# Reading a nanobody interface on a single-stranded DNA-binding protein

Target, single-stranded DNA-binding protein from Elizabethkingia (possibly one domain of it): MEKTNRIYLSGEIIADVDFSCESCAIAWVKLETIDSFVDEAGEEYSTVQDHNLVAVGNIAEIFKNFLLKGMKIQVWGKLAYHSYKEGDKDLRHVSIHVEKVKY
Starting binder, a nanobody: QVQLQESGGGLVQAGGSLRLSCAASGNIDSDSIVGWYRQAPGKEREFVAGIPPGGQTRYADSVKGRFTISRDNAKNTVYLQMNSLKPEDTAVYYCAVFIYEEGEGGRYRKYWGQGTQVTVSS

Computed backbone of the complex, before any changes:
């Protein structure tokens, strides 16, 4: 069985795309997803989550020039974790490095 | 491999209209991201308009309300309707397509056309 790191999300861009780098093309994007489920009693619930997307190069240009807050998109990519320390605590940030987008 | 050819440029008086066409040699499938860019003399190439597969178009602020991008998948062609042209719109206009290429590490490749000159006289 192969080890894999693949992610697919379908959601809405909920903040202006942040494109900030003097010498590189990097975009940071907030994507909202909503998961709906029905509990044992038949009650319907939904969970709202936001996700940090990172895109570089041509994908970053796509986000900068072609995508706006409020757009619904599909993304494929990989999870990436950054570990760092704040005082004595080990903390982790997670992001999705975008490889493909549809809108 | 995709090759793009722009056409429809020319000389026009201020306030006039032009329609640019971008024909692709390969199929611009429904997943391709297509846009128009322009470059005025002495300036960097800038984004003008983009059309996603779903039809939610994007425009640079300087052209909003005057330019309209559209797409005809049957003809494999993207259009830019330019109305109320100003001398500031004088530039070489380029069409670009971003195509997702499958394979190890899959990535977007950007293809450019050769450009078409638009000159707006006062």
């Amino acid at each position: 069985m192969e080890k894999t790191n693949r992610i697919y999300l379908s959601g809405e861009i909920i903040a202006d795309v942040d494109f900030s780098c003097e010498s590189c093309a990097i975009a940071w994007v907030k994507l909202e997803t909503i998961d709906s489920f029905v509990d044992e009693a038949g009650e319907e619930y939904s969970t709202v989550q936001d996700h940090n997307l990172v895109a570089v190069g041509n994908i970053a240009e796509i986000f900068k020039n072609f995508l706006l807050k409020g757009m619904k998109i599909q993304v494929w990519g990989k999870l990436a974790y950054h570990s760092y320390k704040e005082g004595d605590k080990d903390l982790r940030h997670v992001s999705i490095h975008v490889e493909k987008v549809k809108y | 491999q995709v090759q793009l050819q722009e056409s429809g440029g020319g000389l026009v008086q201020a306030g006039g209209s032009l329609r640019l066409s971008c024909a692709a040699s390969g199929n611009i499938d429904s997943d391709s991201i297509v846009g128009w860019y322009r470059q005025a003399p002495g300036k960097e190439r800038e984004f003008v308009a983009g059309i996603p597969p779903g039809g939610q178009t994007r425009y640079a602020d300087s052209v909003k309300g005057r330019f309209t991008i559209s797409r005809d998948n049957a003809k494999n062609t993207v259009y830019l309707q330019m109305n109320s042209l100003k001398p500031e719109d004088t530039a070489v206009y380029y069409c670009a397509v971003f195509i997702y290429e499958e394979g190890e590490g899959g990535r977007y490749r950007k293809y450019w056309g050769q450009g078409t000159q638009v000159t707006v006289s006062s």

Proteins of this family coat exposed single strands of DNA. The site used here is a helix running from Asn58 to Phe66, the loop after it (Leu67, Leu68), Met71, and the chain's end from Glu99 to Tyr103. It mixes greasy side chains (Ile59, Ile62, Phe66, Met71, Tyr103) with charged ones (Glu61, Lys64, Lys100, Lys102).

In the starting model, the binder's CDR3 covers the helix: Phe98 sits among Asn58, Glu61, Ile62 and Phe66, while Tyr108 reaches Ile59, Ile62 and the end strand. CDR2 lies over the loop and Tyr103, and CDR1 adds Ile33 and Asp31. Numbering is sequential along each chain.

The structures are computed models, and every effect on binding comes from a calculated interface score rather than an experiment. Each mutant is compared with the reference, the best design so far.

## 1. F98Q

Q: In CDR3, the mutation F98Q replaces an aromatic ring with a polar amide. What happens?

A: The modelled interaction gets much weaker, so the starting design remains the reference. Phe98 touches the target's Asn58, Glu61, Ile62 and Phe66; Gln98 has no reliable placement, so its contacts cannot be read. Probably a polar amide is a poor substitute for a greasy ring beside Ile62 and Phe66.

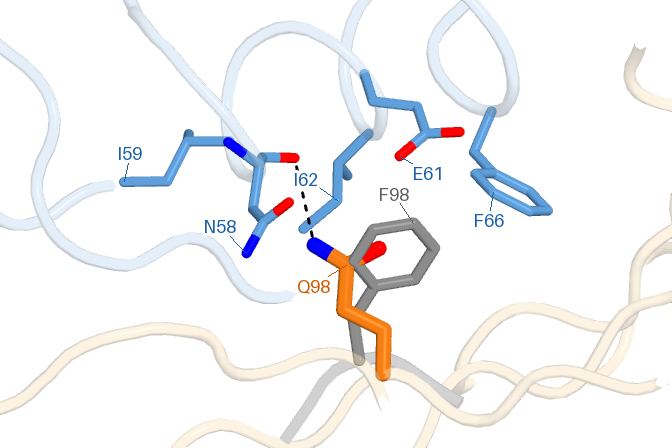
F98Q in close-up, with the old side chain gray, the new one orange and target residues including Glu61, Ile62 and Phe66 blue. The close-ups each come from a single predicted structure, whose polar contacts are dashed; a bond that most other predictions lack is treated as absent in the text.

## 2. Y108I

Q: Also in CDR3, Y108I trades a tyrosine for a smaller, purely greasy side chain. Does the interface tolerate it?

A: This mutant is predicted to weaken binding, and the reference stays. The backbone hydrogen bond from residue 108 to the target's Asn58 survives, as does contact with Ile59. Lost are the tyrosine side chain's hydrogen bond to the backbone of Val101 and its contacts with Ile62 and Lys100. Tyr100 of the binder picks up a bond to Val101's backbone, apparently without making up the loss. Isoleucine has neither ring nor hydroxyl, which plausibly explains the drop.

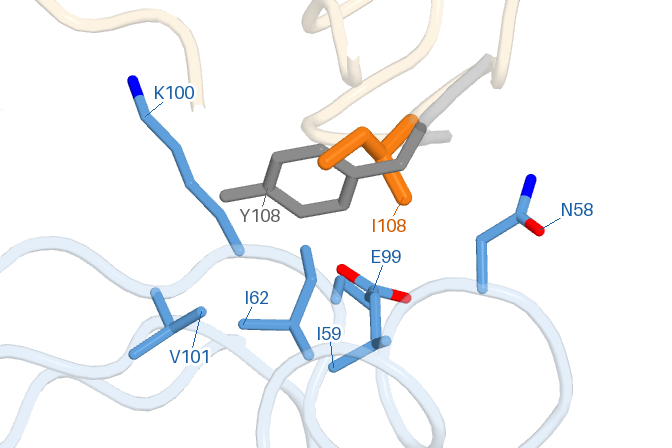
Y108I in close-up, with target residues including Asn58, Ile59, Lys100 and Val101.

## 3. P52I

Q: In CDR2, P52I swaps a rigid ring for a branched greasy chain. Which way does the prediction move?

A: The modelled interaction gets stronger, and this mutant becomes the reference. Pro52 leans on the target's Tyr103, whereas Ile52 leans on Phe66. Nearby, the binder's Arg58 now bonds to the backbone of Phe66 instead of Asn65 and Leu67, and Tyr37 loses its bond to Asn65. The likely benefit is a flexible greasy chain against an aromatic ring.

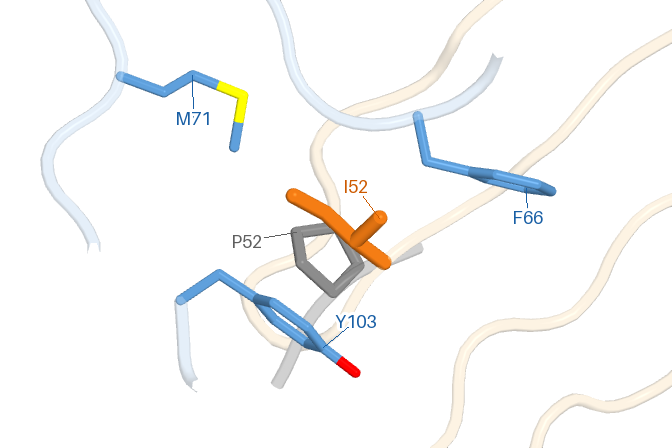
P52I in close-up, with the target's Phe66, Met71 and Tyr103.

## 4. S32A

Q: S32A removes a small hydroxyl from CDR1. Does it matter?

A: The prediction hardly moves, and the reference is kept. Neither Ser32 nor Ala32 has a steady contact with the target, so there is little here to gain or lose.

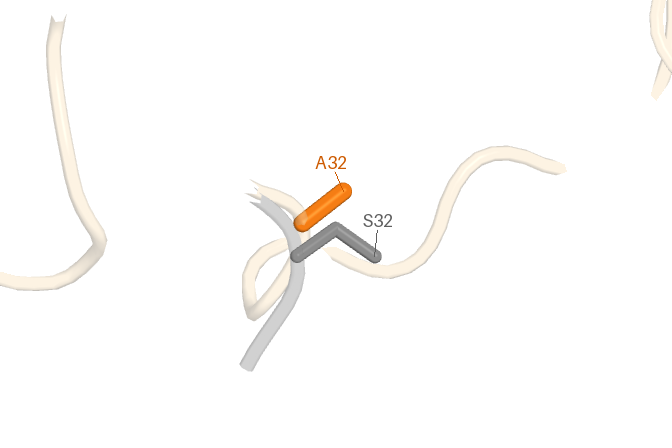
S32A in close-up, where no target residue is close enough to be drawn.

## 5. D31A/R58H/K110N

Q: Three charged or potentially charged positions change together: D31A in CDR1, R58H in CDR2 and K110N in CDR3. What is the combined effect?

A: The triple mutant is predicted to weaken binding severely, so the reference stands. In it, Lys110 forms a salt bridge with the target's Glu61, Arg58 bonds to the backbone of Phe66 and touches Leu68, and Asp31 only grazes Lys102 and Tyr103. None of the replacements is placed reliably. Losing the charge pair with Glu61 may contribute, but the three mutations cannot be separated.

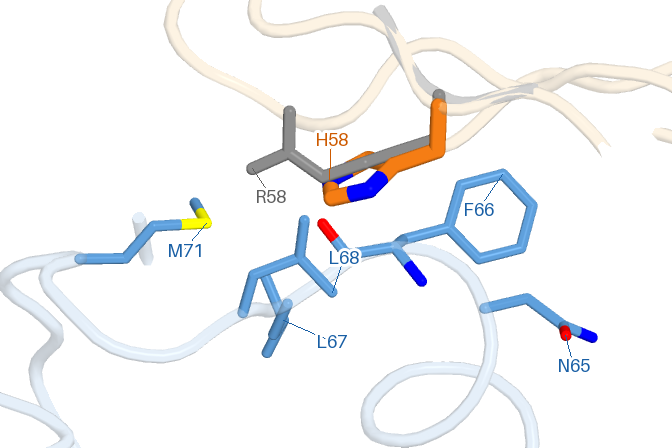
R58H in close-up, the variant laid onto the earlier design's pose, with target residues including Asn65, Phe66 and Leu68.

## 6. F98N/Y100W/Y108K

Q: Three CDR3 aromatics change at once: F98N, Y100W and Y108K. Can the loop absorb this?

A: The modelled interaction gets far weaker, and the reference is unchanged. Phe98 and Tyr108 together cover the target's helix, and Tyr100 rests on Lys100; none of the new side chains has a trustworthy position. Two aromatic rings give way to polar or charged chains, a likely handicap on a greasy surface, though no single mutation can be blamed.

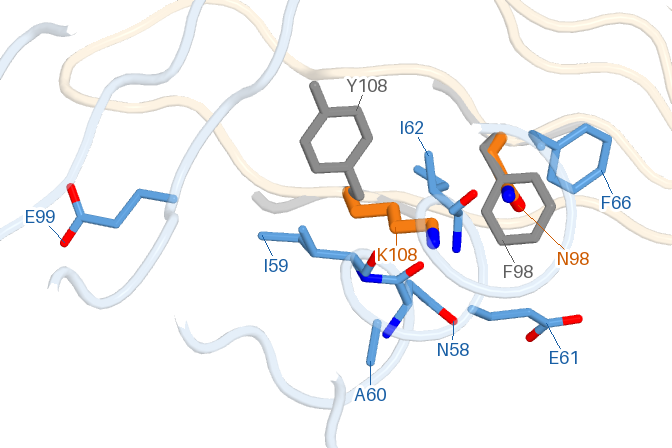
Y108K and F98N in close-up, the variant laid onto the earlier design's pose, with target residues including Asn58, Ile62 and Phe66.

## 7. F98H

Q: F98H keeps a ring at position 98 but makes it smaller and more polar. Is a ring enough?

A: Binding is predicted to weaken, so the reference carries on. His98 still meets the target's Ile62 and Phe66 but gives up Asn58 and Glu61, and the binder's Tyr37 also loses its bond to Glu61. The more polar ring probably suits this greasy spot less well.

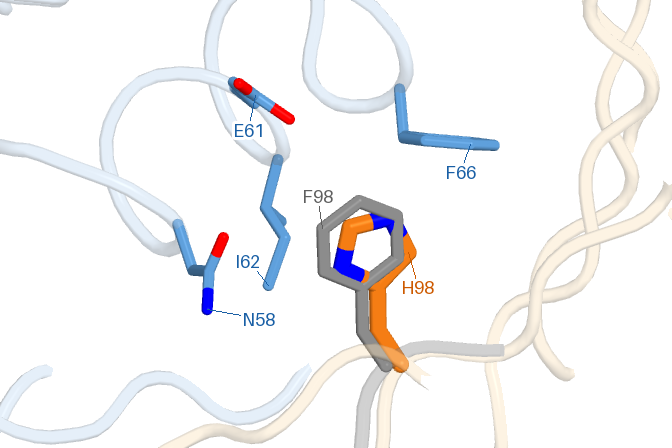
F98H in close-up, with the target's Asn58, Glu61, Ile62 and Phe66.

## 8. I52G/F98V/Y100D

Q: I52G strips a side chain from CDR2, while F98V and Y100D shrink two CDR3 aromatics. What follows?

A: A large predicted loss of binding follows, and the reference remains. Before the change, Ile52 touches the target's Phe66, Phe98 covers the helix and Tyr100 lies on Lys100; afterwards, none of the three positions is modelled with confidence. Less greasy surface is the plausible common thread, but the shares are unknown.

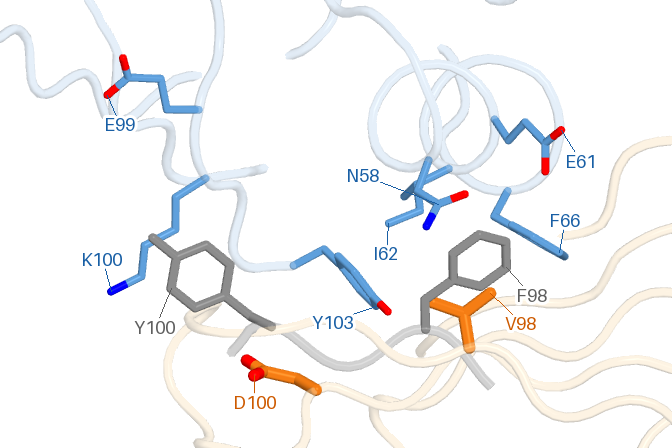
F98V and Y100D in close-up, with target residues including Glu61, Ile62, Phe66 and Lys100.

## 9. R58K

Q: R58K exchanges one long, positively charged CDR2 side chain for another. Does the difference show?

A: The predicted binding is about level, so the reference is retained. Arg58 bonds to the backbone of the target's Phe66; Lys58 bonds to that of Lys64 instead, still touches Phe66 and Leu68, and adds Asn65. Ile52 moves from Phe66 to Tyr103. Similar length and charge likely make the swap tolerable.

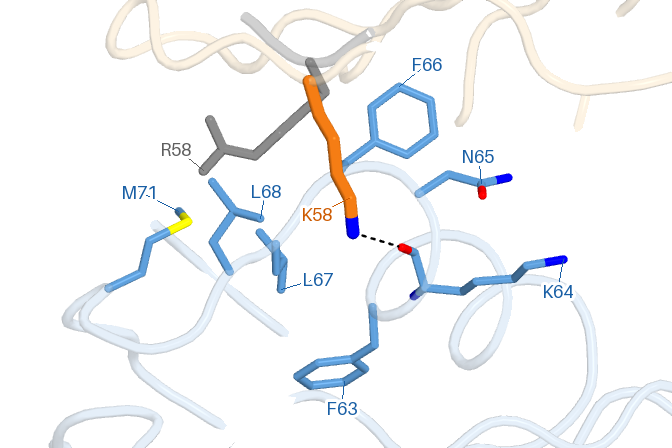
R58K in close-up, with target residues including Lys64, Asn65, Phe66 and Leu68.

## 10. V34M

Q: V34M lengthens a greasy side chain in CDR1. Does the extra length help?

A: No clear change is predicted, and the reference holds. Both Val34 and Met34 make only marginal contact with the target's Phe66, which fits the flat result. Ile52 gains contact with Tyr103, without visible benefit.

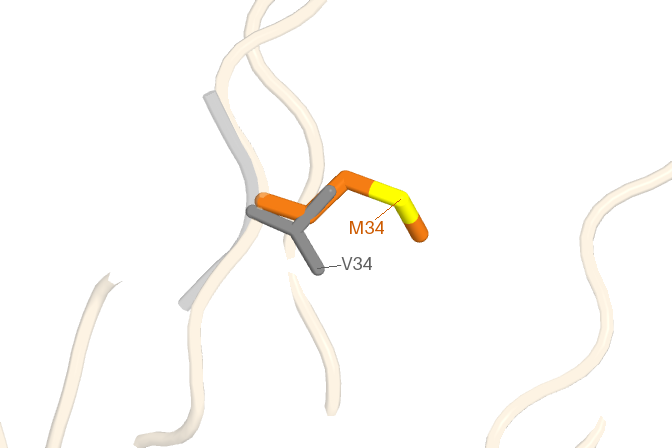
V34M in close-up, where no target residue is close enough to be drawn.

## 11. S32A/I33P/F98Y

Q: S32A and I33P alter CDR1 while F98Y adds a hydroxyl to the CDR3 ring. How does the trio fare?

A: This mutant is predicted to strengthen binding, and all three mutations pass into the new reference. Tyr98 keeps every target contact of Phe98 and adds a hydrogen bond to Glu61. Pro33 touches the same Ile62, Phe66 and Tyr103 as Ile33, and Ala32 merely grazes Tyr103. Tyr37 shifts its bond from Glu61 to Asn65, while Arg58 loses its bond to Phe66's backbone. The added hydroxyl is a plausible source of gain, but the trial does not isolate it.

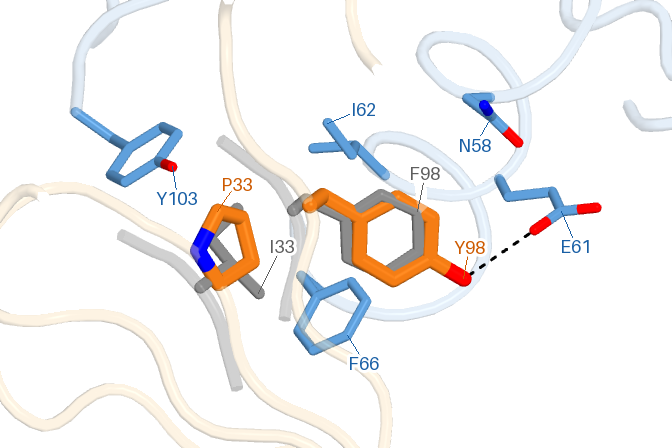
F98Y and I33P in close-up, with the target's Asn58, Glu61, Ile62, Phe66 and Tyr103.

## 12. G50Y/Q56I/Y108I

Q: G50Y adds a bulky ring to CDR2, Q56I makes a polar CDR2 position greasy, and Y108I returns in CDR3. What is the result?

A: The modelled interaction collapses to a much weaker one, leaving the reference in place. Gly50 lies at the edge of the target's Phe66, Gln56 touches Met71, and Tyr108 links Asn58 to the end strand; the replacements have no dependable positions. Y108I alone is also unfavorable in an earlier reference, so it may contribute, but the rest cannot be apportioned.

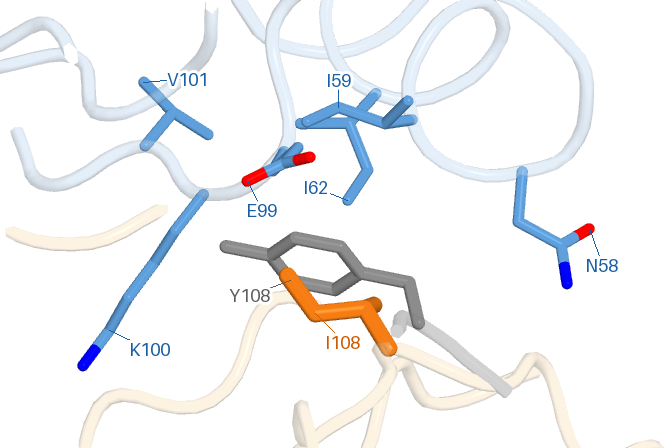
Y108I in close-up, the variant laid onto the earlier design's pose, with target residues including Asn58, Ile59, Lys100 and Val101.

## 13. Q56R

Q: Q56R gives CDR2 a longer, positively charged side chain. Is that an asset here?

A: Predicted binding improves, and the mutant becomes the reference. Gln56 touches only the target's Met71; Arg56 keeps that contact, adds Tyr103, and its side chain hydrogen-bonds to Tyr103's backbone. Greater length and hydrogen-bonding capacity probably account for the gain.

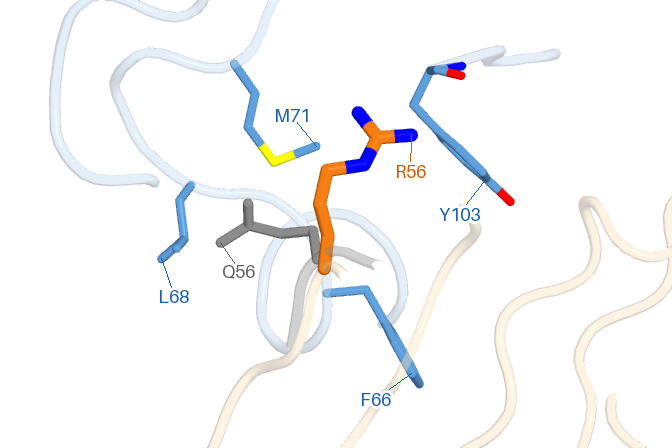
Q56R in close-up, with the target's Phe66, Leu68, Met71 and Tyr103.

## 14. Y98W

Q: Y98W puts the largest aromatic side chain at position 98. Is bigger better?

A: The mutant is predicted to bind far more weakly, so the reference stays. Trp98 still touches the target's Asn58, Glu61, Ile62 and Phe66 but loses the hydrogen bond to Glu61. That loss alone is a thin explanation, since phenylalanine also lacks the bond and serves well earlier; the extra bulk may fit poorly.

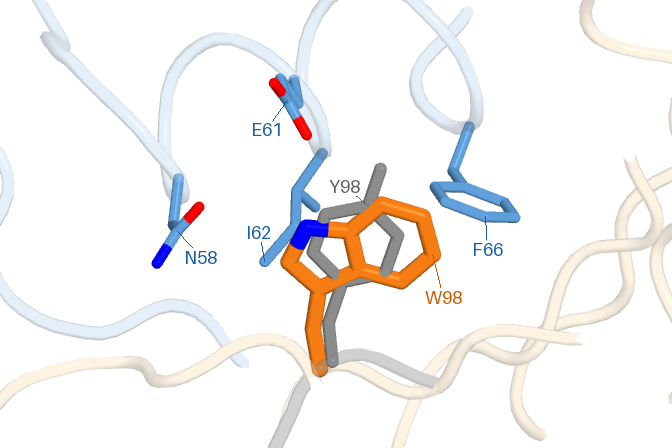
Y98W in close-up, with the target's Asn58, Glu61, Ile62 and Phe66.

## 15. R109Y

Q: R109Y turns a charged CDR3 residue into an aromatic one. Does the target notice?

A: Predicted binding is essentially unchanged, and the reference continues. Arg109 and Tyr109 each only skim the target's Asn58, so the side chain's identity likely counts for little.

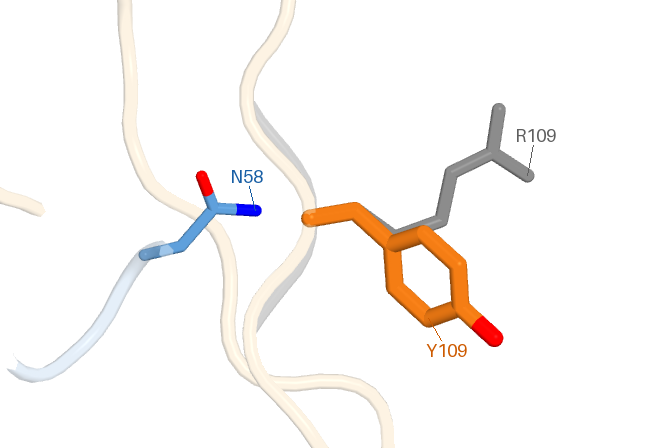
R109Y in close-up, with the target's Asn58.

## 16. V34M

Q: V34M comes up again, now in a changed interface. Does the new setting alter its effect?

A: It makes no real difference to the prediction, and the reference is kept. Residue 34 remains at the fringe of the target's Phe66 with either side chain. Ile52 gains contact with Met71, again without a visible payoff.

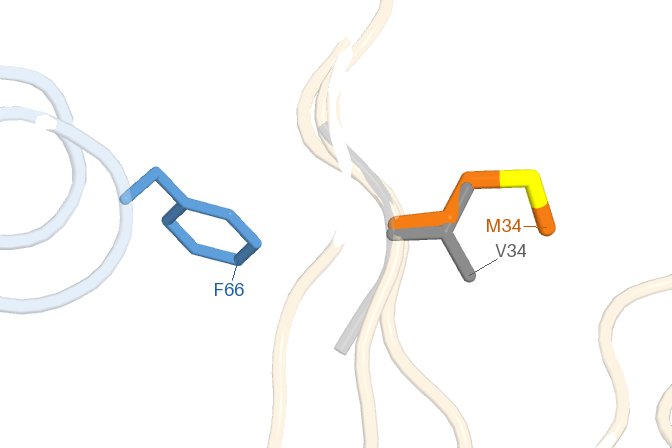
V34M in close-up, with the target's Phe66.

## 17. I51V/I52V/R56L

Q: In CDR2, I51V and I52V each trim a greasy chain while R56L removes a charge. What is the net effect?

A: The modelled interaction gets weaker, and the reference survives. Val51 and Val52 keep their predecessors' target contacts, but Leu56 holds only Met71, losing Tyr103 and the bond to its backbone. Leucine cannot make that side-chain hydrogen bond, which makes R56L the likeliest culprit, though not a proven one.

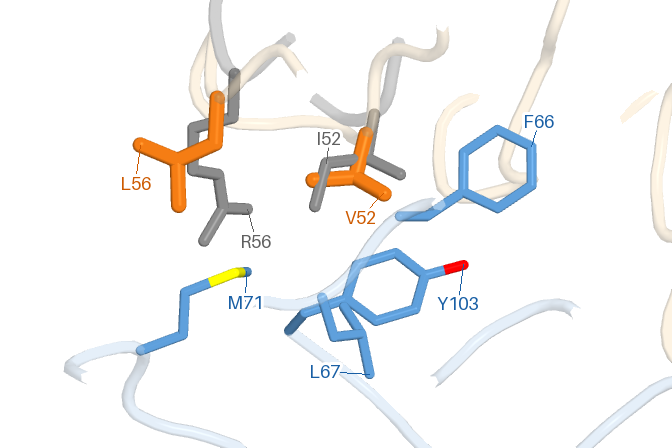
I52V and R56L in close-up, with the target's Phe66, Leu67, Met71 and Tyr103.

## 18. I52P

Q: I52P restores the original proline at position 52, now among different neighbors. Does it still cost anything?

A: It is predicted to weaken binding greatly, so the reference remains. Pro52 touches the same target residues as Ile52, Phe66 and Tyr103, so its own contacts do not explain the fall. Around it, Arg56 loses its contact with Tyr103 and the bond to that residue's backbone, and Phe47 loses Phe66. Proline's rigidity may disturb these neighbors.

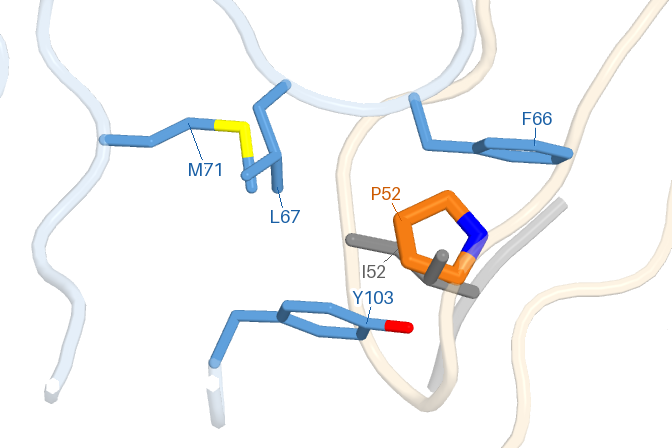
I52P in close-up, with the target's Phe66, Leu67, Met71 and Tyr103.

## 19. E102Y

Q: E102Y replaces a negative CDR3 side chain with a neutral aromatic one. Is the charge essential?

A: Predicted binding stays about the same, and the reference is not replaced. Glu102 forms a salt bridge with the target's Lys100; Tyr102 offers a hydrogen bond and ring contact to the same lysine. One kind of interaction seems to stand in for the other.

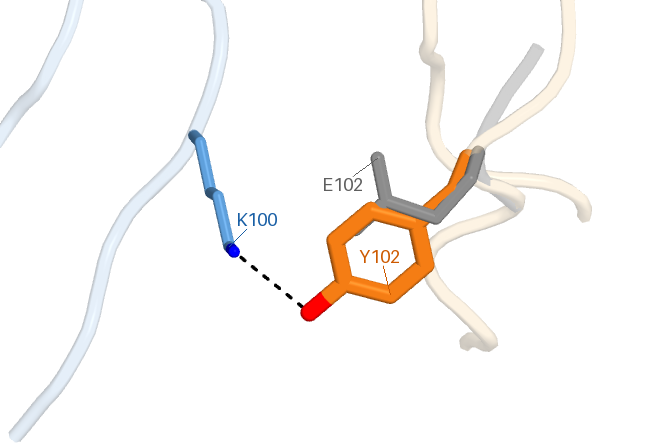
E102Y in close-up, with the target's Lys100.

## The final design and its lessons

The overall best is the Q56R mutant, which carries S32A, I33P, P52I, Q56R and F98Y relative to the start and is predicted to bind far more strongly.

Final design: QVQLQESGGGLVQAGGSLRLSCAASGNIDSDAPVGWYRQAPGKEREFVAGIIPGGRTRYADSVKGRFTISRDNAKNTVYLQMNSLKPEDTAVYYCAVYIYEEGEGGRYRKYWGQGTQVTVSS

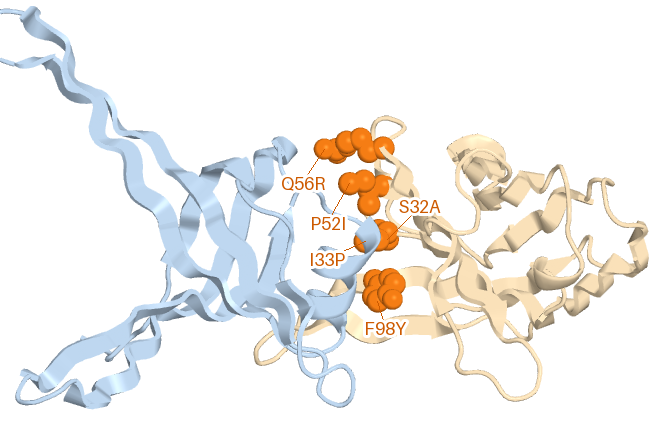
The whole final complex, with the target pale blue, the binder pale orange and the side chains that differ from the start shown as orange spheres.

What does this target want from a binder? The predictions favor a mid-sized aromatic at position 98, over the target's Ile62 and Phe66. Phenylalanine and tyrosine serve; glutamine, histidine and tryptophan each lose ground on their own, so both polar substitutes and excess bulk are best avoided. Position 108 favors tyrosine, which joins the helix to the end strand, over isoleucine.

In CDR2, position 52 favors isoleucine over proline in both settings tried. Position 56 favors arginine, which reaches Met71 and Tyr103; leucine looks poor there, but only in company. Position 58 accepts arginine or lysine, suggesting a long, positive chain; histidine is tried only within a failing trio.

Facing Lys100, position 102 can be glutamate or tyrosine. Keeping Lys110 opposite Glu61 is sensible charge pairing, though its loss is never tested alone. Proline at 33 keeps isoleucine's contacts, but its own contribution is unresolved. Positions 32, 34 and 109, at the margins, tolerate the single changes tried and offer little predicted leverage.